Q: What is the starting design, and how does it sit on its target?

A: The target is a Halobacterial output domain-containing protein from Natronoarchaeum, possibly just one domain of it. The binder is a nanobody, numbered sequentially along its chain.

Target: MDGTHSSAARATSADESPSAGPRSYDVPDGESPSRTVVTAVADALDVDPLSLPPLYDAIDPDALDAFLDSIEGSDHRLTFSYAGVSVEFDGASRLWISRA

Starting nanobody: DVQLVESGGGLVNPGGSLRLSCAASGRISSRRALGWFRQAPGKEREFVVAITRNGVIIDAVSLEGRFTISRDNAKNTVYLQINSLRPEDTAVYYCASGRPNVYYFLSGEPGVDYWGQGTLVTVSS

Backbone model:
């Protein structure tokens, strides 16, 4: 049975975020969490990613990626502020953005 | 010389709140991570939460967001706001200081270089 479902379901763009609550973003397969932080925050603030301060000022991007990889599936949660918003990881595959 | 000084412990009713503070002496660099562990009667000391100088926080999901850490770098002081207190939160709370990277706190004592004397929190039943 070579009927794995992995190749077809990734094209959905139904991104209906509620206007009042925290916004969640999935970390795409093969993308680092640190890169996703920048694009997600830019999207949440409706700004050009190039207008954001360097992520390194808030958290070392390589350290973030290595840490999240090391605690995948554990009870730990990581939170930091970046560009005036709160960023939270509850695992390596999803992040939450809320106003500070 | 005491290097970490906790305060704010006490007796509180279930559902109440407490704010703990911990002042780090000038011998403890403000670049170090600061955090909290707790030890309930008859249990091993367990990690609660830690924060870097830059505000990166690690905590436990099982604590359900009831434990909020904050830090004043100018005073080299860390605070722990504990909300919705439960009898299970009864413990001695220890302030701790370790290497700048909060990830070392997850290793327990090998990642922590300085410990406070602890402050007792008792939640009545």
């Amino acid at each position: 049975m070579d009927g794995t479902h992995s190749s077809a379901a990734r094209a959905t763009s139904a991104d209906e975020s509620p206007s009042a609550g925290p916004r969640s973003y999935d970390v795409p397969d093969g993308e680092s969490p640190s890169r996703t932080v920048v694009t997600a925050v830019a999207d949440a603030l409706d700004v050009d990613p190039l207008s954001l301060p360097p992520l390194y000022d808030a958290i070392d991007p390589d350290a973030l990626d290595a840490f999240l990889d090391s605690i995948e599936g554990s009870d730990h949660r990581l939170t930091f502020s970046y560009a005036g918003v709160s960023v939270e990881f509850d695992g390596a595959s999803r992040l939450w953005i809320s106003r500070a | 010389d005491v290097q970490l000084v906790e305060s704010g412990g006490g007796l509180v009713n279930p559902g109440g709140s407490l704010r703990l503070s911990c002042a780090a002496s000038g011998r403890i660099s403000s670049r170090r991570a600061l955090g909290w562990f707790r030890q309930a009667p008859g249990k091993e000391r367990e990690f609660v939460v830690a924060i870097t100088r830059n505000g990166v926080i690690i905590d436990a999901v099982s604590l359900e967001g009831r434990f909020t850490i904050s830090r004043d770098n100018a005073k080299n002081t860390v605070y722990l706001q504990i909300n919705s207190l439960r009898p299970e939160d009864t413990a001695v709370y220890y302030c701790a200081s370790g290497r700048p990277n909060v990830y070392y706190f997850l290793s327990g004592e090998p990642g922590v270089d300085y410990w406070g004397q602890g402050t007792l929190v008792t939640v009545s039943s």

Every structure and binding effect here is computed, not measured. The nanobody's CDR2 runs along a target strand, with I57 and D59 forming backbone hydrogen bonds to target T79 and R77, and D59 also making a salt bridge with R77. Binder V56, I58, Y103 and L106 share a largely hydrophobic surface that includes target I59, F67, H76, L78 and F80. In the framework, F47 rests against target H76, while V61 and S62 hydrogen-bond to target D75.

Q: With this as the template, what does L106K in CDR3 do?

A: It is predicted to bind better and becomes the template. The leucine touches target F67 and H76, the lysine only H76. Binder Y103 gains target I59 and L64, and Y104 gains F67, though some hydrogen bonding to target D75 is lost. The benefit may come from CDR3 resettling.

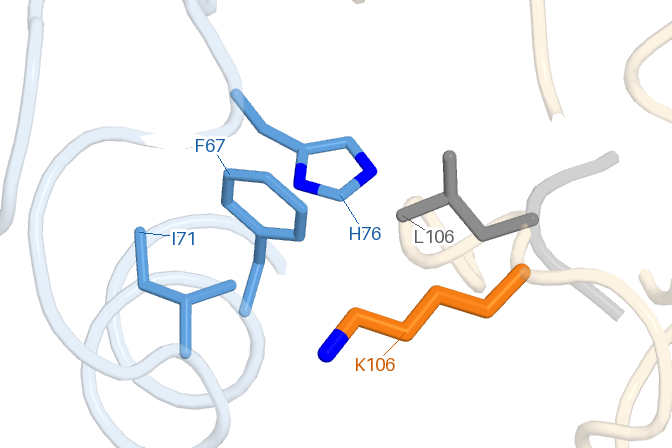
L106K near target F67, I71 and H76, with the old side chain gray, the new one orange and target residues blue. Here and below, any dashes link polar atoms that lie close in one sampled model; the text counts only contacts that most of the models share.

Q: What about Y103F, also in CDR3?

A: This candidate ranks far worse. The tyrosine nestles among target I59, A63, L64, F67 and L78, whereas the phenylalanine leaves that patch and hydrogen-bonds through its backbone to H76. Removing a hydroxyl apparently shifts the pose, for reasons the contacts don't reveal.

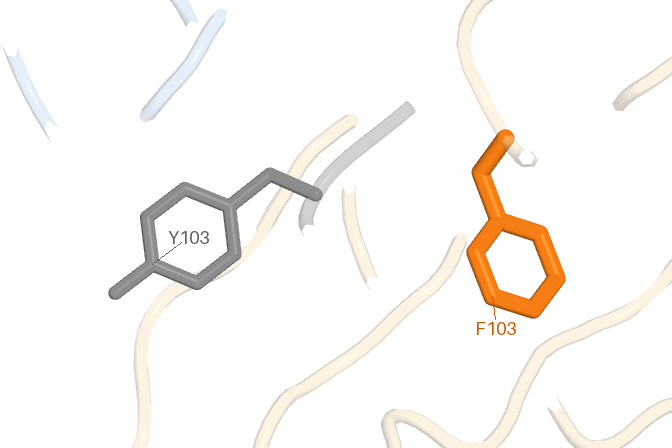
Y103F, with the old binder laid onto the new pose and no target residue close enough to draw.

Q: And T52D and N54K in CDR2, with Y103F and K106V?

A: Together they rank better, giving a new template. This time F103 stays in the hydrophobic patch, so its effect depends on its surroundings. V106 reaches target F67 as well as H76. K54 hydrogen-bonds to the backbone of target Y56, where asparagine only grazed D57 and A58. Position 52 has no steady contact either way. No one substitution can take the credit.

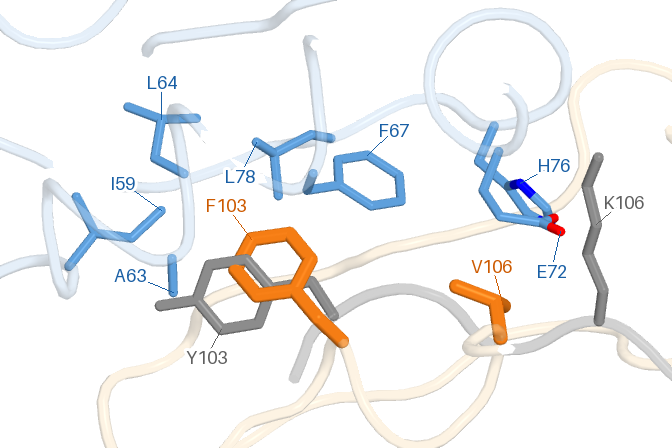
Y103F and K106V among target I59, A63, L64, F67, H76 and L78.

Q: How do I57P, D59K, N101Y and F103Y fare?

A: They are predicted to bind far worse, with no reliable placement. Proline lacks the backbone NH used in strand pairing, and lysine brings a positive charge toward target R77. Either could outweigh the CDR3 changes.

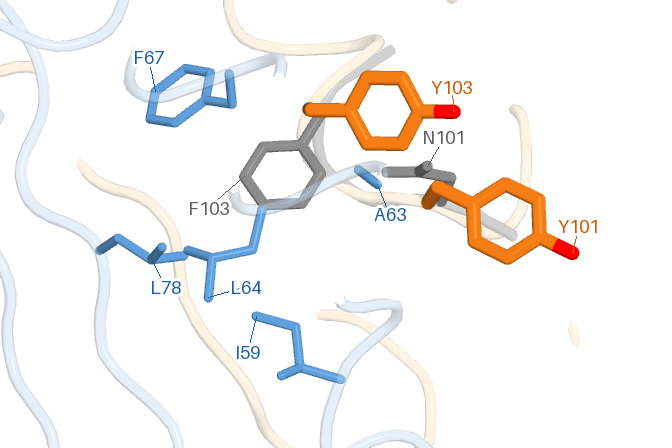
F103Y and N101Y laid onto the earlier pose, near target I59, A63, L64, F67 and L78.

Q: What happens with V106N alone?

A: It ranks far worse, and the pose becomes uncertain. Valine lies against target F67 and H76. A short polar amide probably suits that spot poorly, whereas even lysine offers a long hydrocarbon stem.

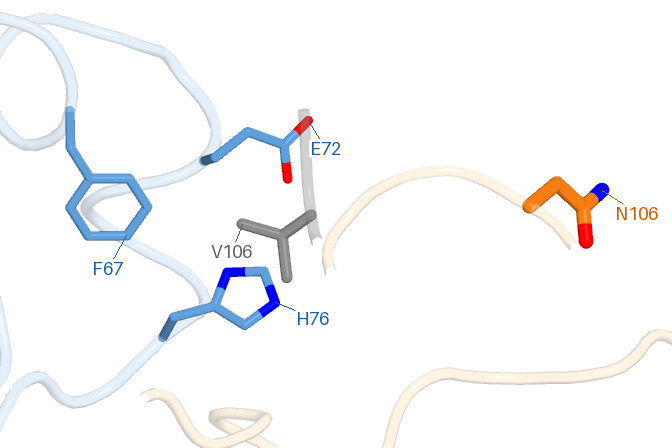
V106N laid onto the earlier pose, beside target F67, E72 and H76.

Q: Suppose A33N in CDR1 joins K54N, N101S and S107R?

A: The candidate is predicted to bind worse. Binder residue 54 loses its hydrogen bond to target Y56, a plausible cause. The others do little at the interface: N33 and S101 have no steady partner, and R107 just skims target E72.

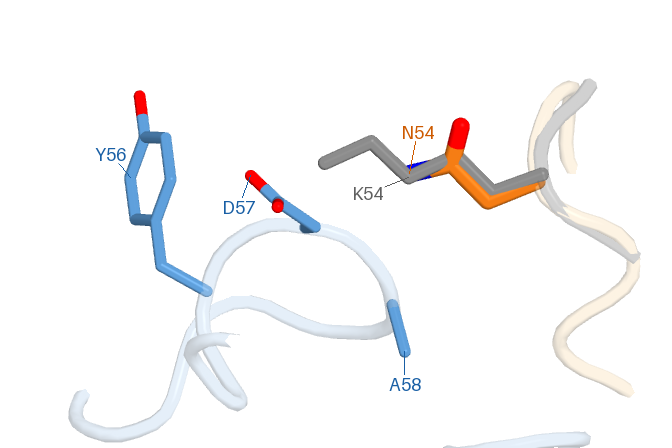
K54N near target Y56, D57 and A58.

Q: What of G55S, I57L, I58V and F103L?

A: The ranking is about the same, so the template stays. L57 keeps the backbone bond to target T79, and L103 covers the same patch as phenylalanine, suggesting that an aromatic ring is optional. The shorter V58 holds target H76 but lets go of F67, and S55 remains peripheral.

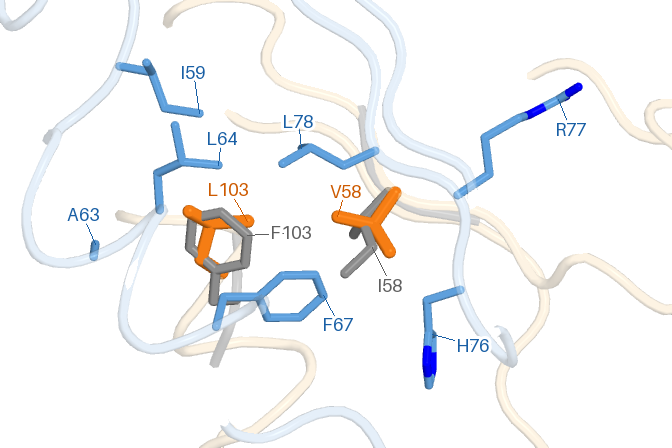
F103L and I58V near target I59, A63, L64, F67, H76 and L78.

Q: How about K54D, V56L, D59P and V106I?

A: Far worse binding is predicted, and the nanobody finds no dependable position. Proline at 59 would disrupt both the backbone pairing and the salt bridge with target R77. D54 would also sit near the acidic target D57. Those seem likelier causes than the conservative swaps.

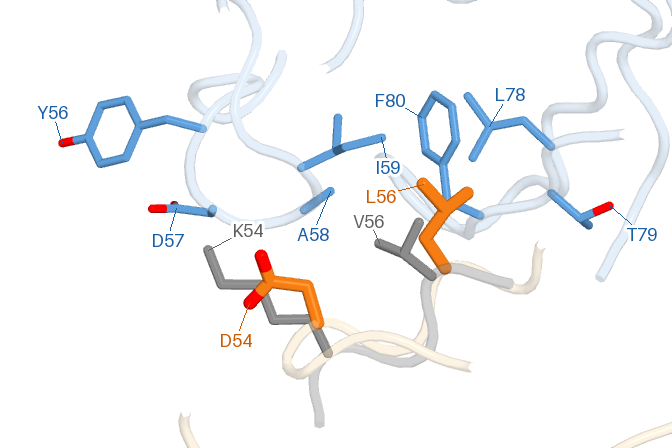
V56L and K54D laid onto the earlier pose, near target Y56, D57, I59 and F80.

Q: And K54H, V56Y, I57Y and V106K?

A: This set ranks far worse, without a trustworthy pose. A tyrosine may be too bulky where binder V56 fits against target I59 and F80, but the simultaneous changes obscure the cause.

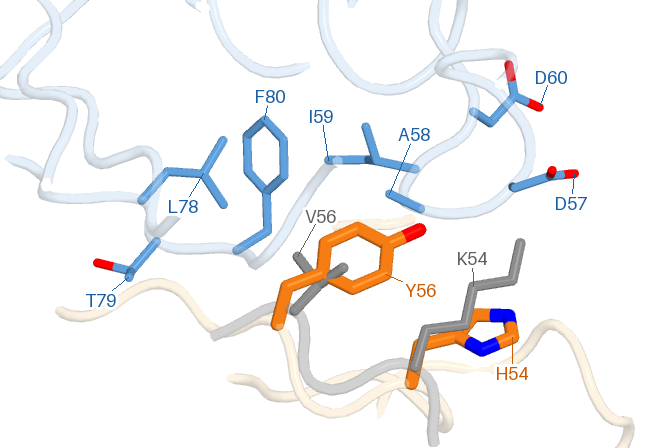
V56Y and K54H near target D57, A58, I59, L78 and F80.

Q: What does G55S do by itself?

A: Predicted binding is essentially unchanged, and it is not kept. Like glycine, serine only brushes target T79 and F80, so there seems to be room for a small side chain. Binder V106 picks up target E72 without evident benefit.

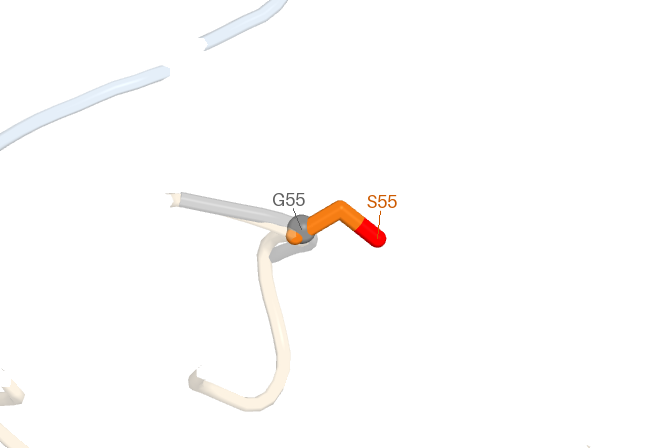
G55S, with no target residue close enough to draw.

Q: What about N101S, Y104D, F105M and P110G, all in CDR3?

A: They are predicted to bind better, and this becomes the template. The contacts don't explain it: N101 only grazed target A63, and none of the new residues touches the target steadily. An effect on loop shape is possible.

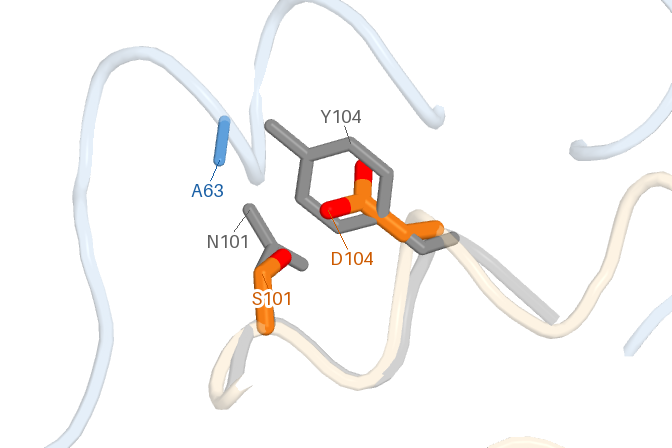
N101S and Y104D, with target A63.

Q: Where do K54L, G55N, I57T and V106Y lead?

A: To a candidate that ranks worse. L54 trades the hydrogen bond to target Y56 for contact with A58. Y106 keeps target F67 and H76 but loses E72, while N55 and T57 behave like their predecessors. Binder F47, I58 and F103 lose target H76, L78 and I59 respectively, although F103 gains L64. The larger ring may be nudging the interface out of place.

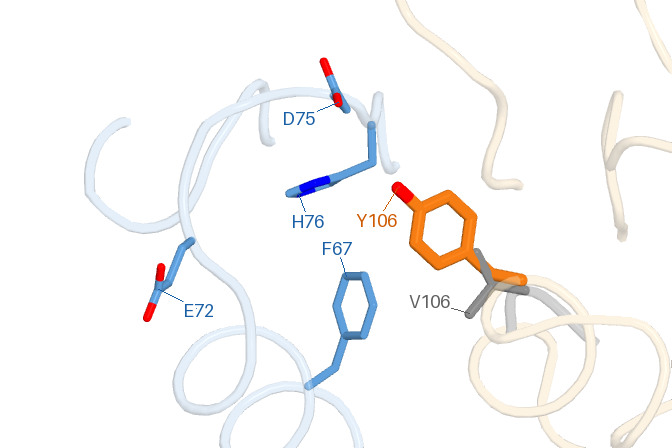
V106Y beside target F67, E72, D75 and H76.

Q: And V106Y with G55F, I57D and I58Y?

A: That ranks far worse, with no convincing binding arrangement. Binder I58 sits against target F67, H76 and L78, where a tyrosine could cause crowding, though any of the substitutions may contribute.

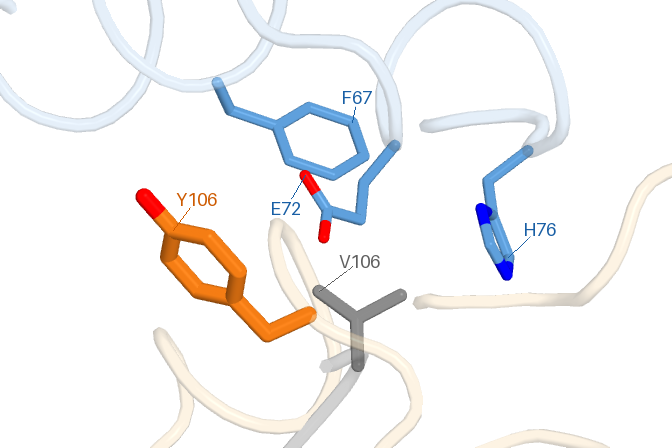
V106Y laid onto the earlier pose, near target F67, E72 and H76.

Q: How do G55D, I58P, D59S and F103M compare?

A: The prediction is far worse binding, and no clear pose emerges. Proline could distort the paired CDR2 strand while removing isoleucine's packing, and serine cannot form the salt bridge to target R77. Methionine's own effect is unknown.

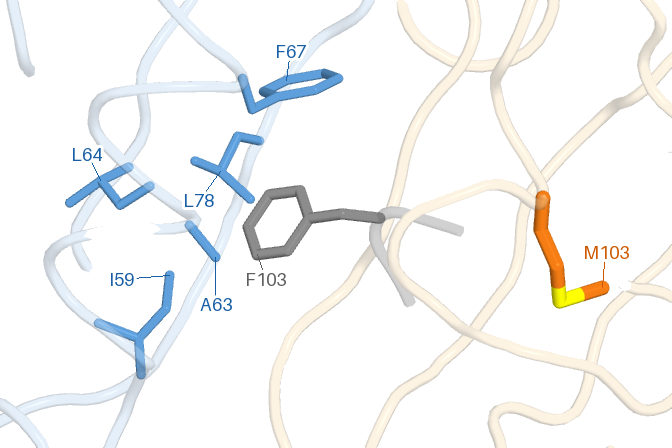
F103M laid onto the earlier pose, among target I59, A63, L64, F67 and L78.

Q: What about I57D alone?

A: It ranks worse. The backbone bond to target T79 survives, so the contacts show no cause. Aspartate favors strands less than isoleucine does, which may weaken the pairing.

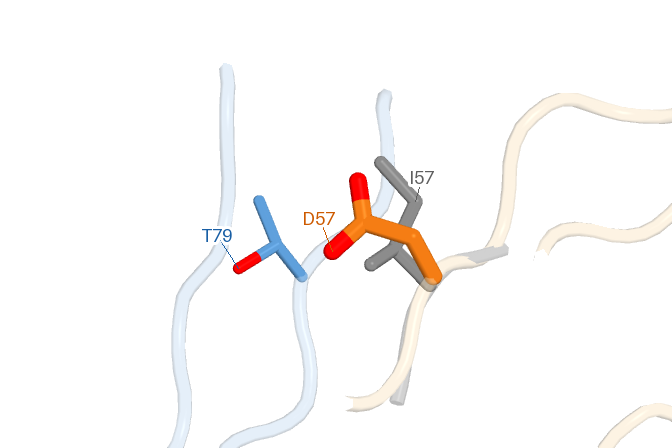
I57D beside target T79.

Q: And K54R, V56L, D59W and S107Y?

A: These are predicted to bind worse. L56 adds target L78, and Y107 leans on E72. However, R54 misses the hydrogen bond to target Y56, and W59 keeps its backbone bond and packing with R77 but loses the salt bridge. The added packing apparently fails to make up for those losses.

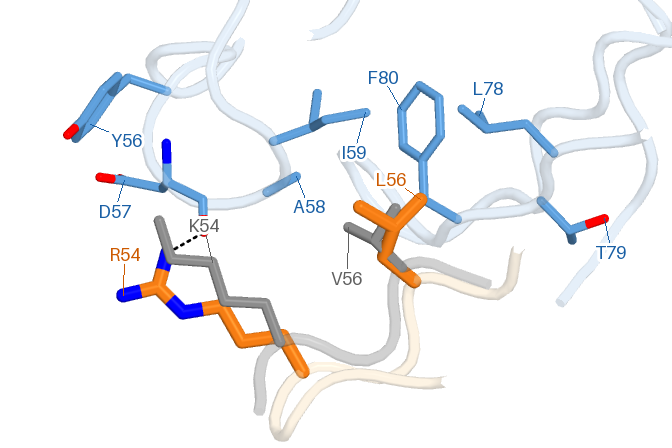
V56L and K54R near target Y56, D57, I59, L78 and F80.

Q: What comes of I57F, I58Q, F103N and S107D?

A: The candidate ranks far worse and cannot be placed with confidence. Polar amides replace binder I58 and F103, both of which cover target F67 and L78, probably undermining the hydrophobic center. D107 could also repel target E72.

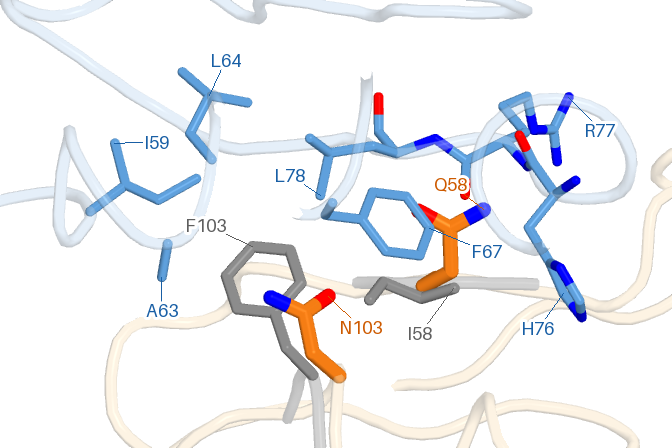
F103N and I58Q laid onto the earlier pose, near target I59, F67, H76 and L78.

Q: What does F103Y do on its own?

A: It ranks about level with the template and is not adopted. Tyrosine keeps target A63, F67 and L78 but loses I59, while binder V56 gains L78. In this setting the hydroxyl seems to matter little.

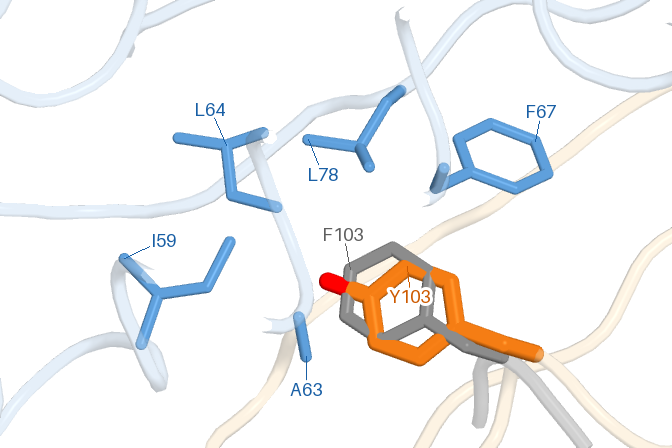
F103Y among target I59, A63, L64, F67 and L78.

Q: And K54T, I57H, D59G and S107R?

A: Predicted binding is worse. R107 forms a salt bridge with target E72, and H57 adds packing against T79. But G59 retains only the backbone bond to target R77, and T54 loses the bond to Y56, which likely outweighs the gains.

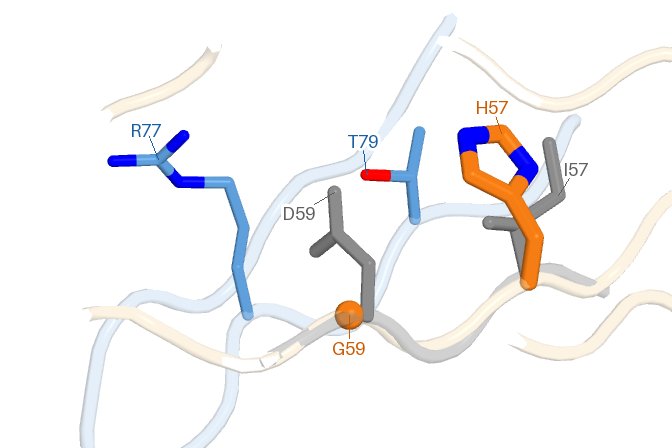
D59G and I57H beside target R77 and T79.

Q: Which design is best overall?

A: The template carrying T52D, N54K, N101S, Y103F, Y104D, F105M, L106V and P110G relative to the start. It is predicted to bind far better than the starting nanobody, with a confidently modelled interface.

Final nanobody: DVQLVESGGGLVNPGGSLRLSCAASGRISSRRALGWFRQAPGKEREFVVAIDRKGVIIDAVSLEGRFTISRDNAKNTVYLQINSLRPEDTAVYYCASGRPSVFDMVSGEGGVDYWGQGTLVTVSS

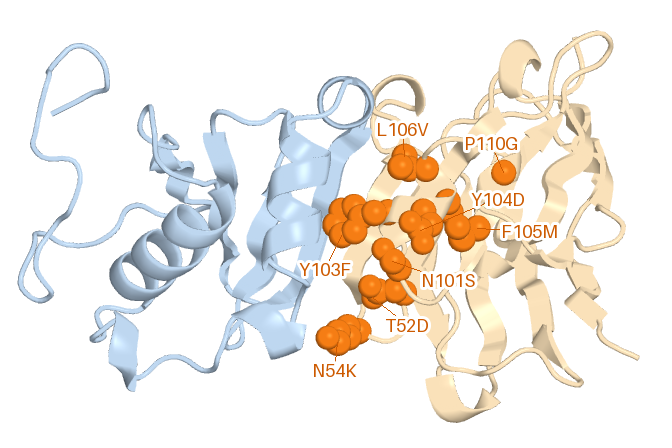
The final complex, with the target pale blue, the binder pale orange and side chains that differ from the start as orange spheres.

Q: What does this target want from a binder?

A: The predictions favor a CDR2 strand paired with target R77 and T79, with isoleucine or leucine at binder 57 and aspartate at 59 for the salt bridge. Lysine at 54, reaching the backbone of target Y56, also looks useful, although 54 and 59 are never changed alone.

They also favor hydrophobic cover for target I59, F67, H76, L78 and F80: compact aliphatic residues at binder 56 and 58, phenylalanine, tyrosine or leucine at 103 depending on context, and valine at 106. Framework F47 and V61 complete the contact around target H76.

The clearest things to avoid are asparagine at binder 106 and aspartate at 57. Combined substitutions also argue against prolines at 57 to 59, tyrosine at 56 or 58, and polar amides at 58 and 103. Extra contacts at the rim, such as with target E72, do not appear to offset losses along the strand.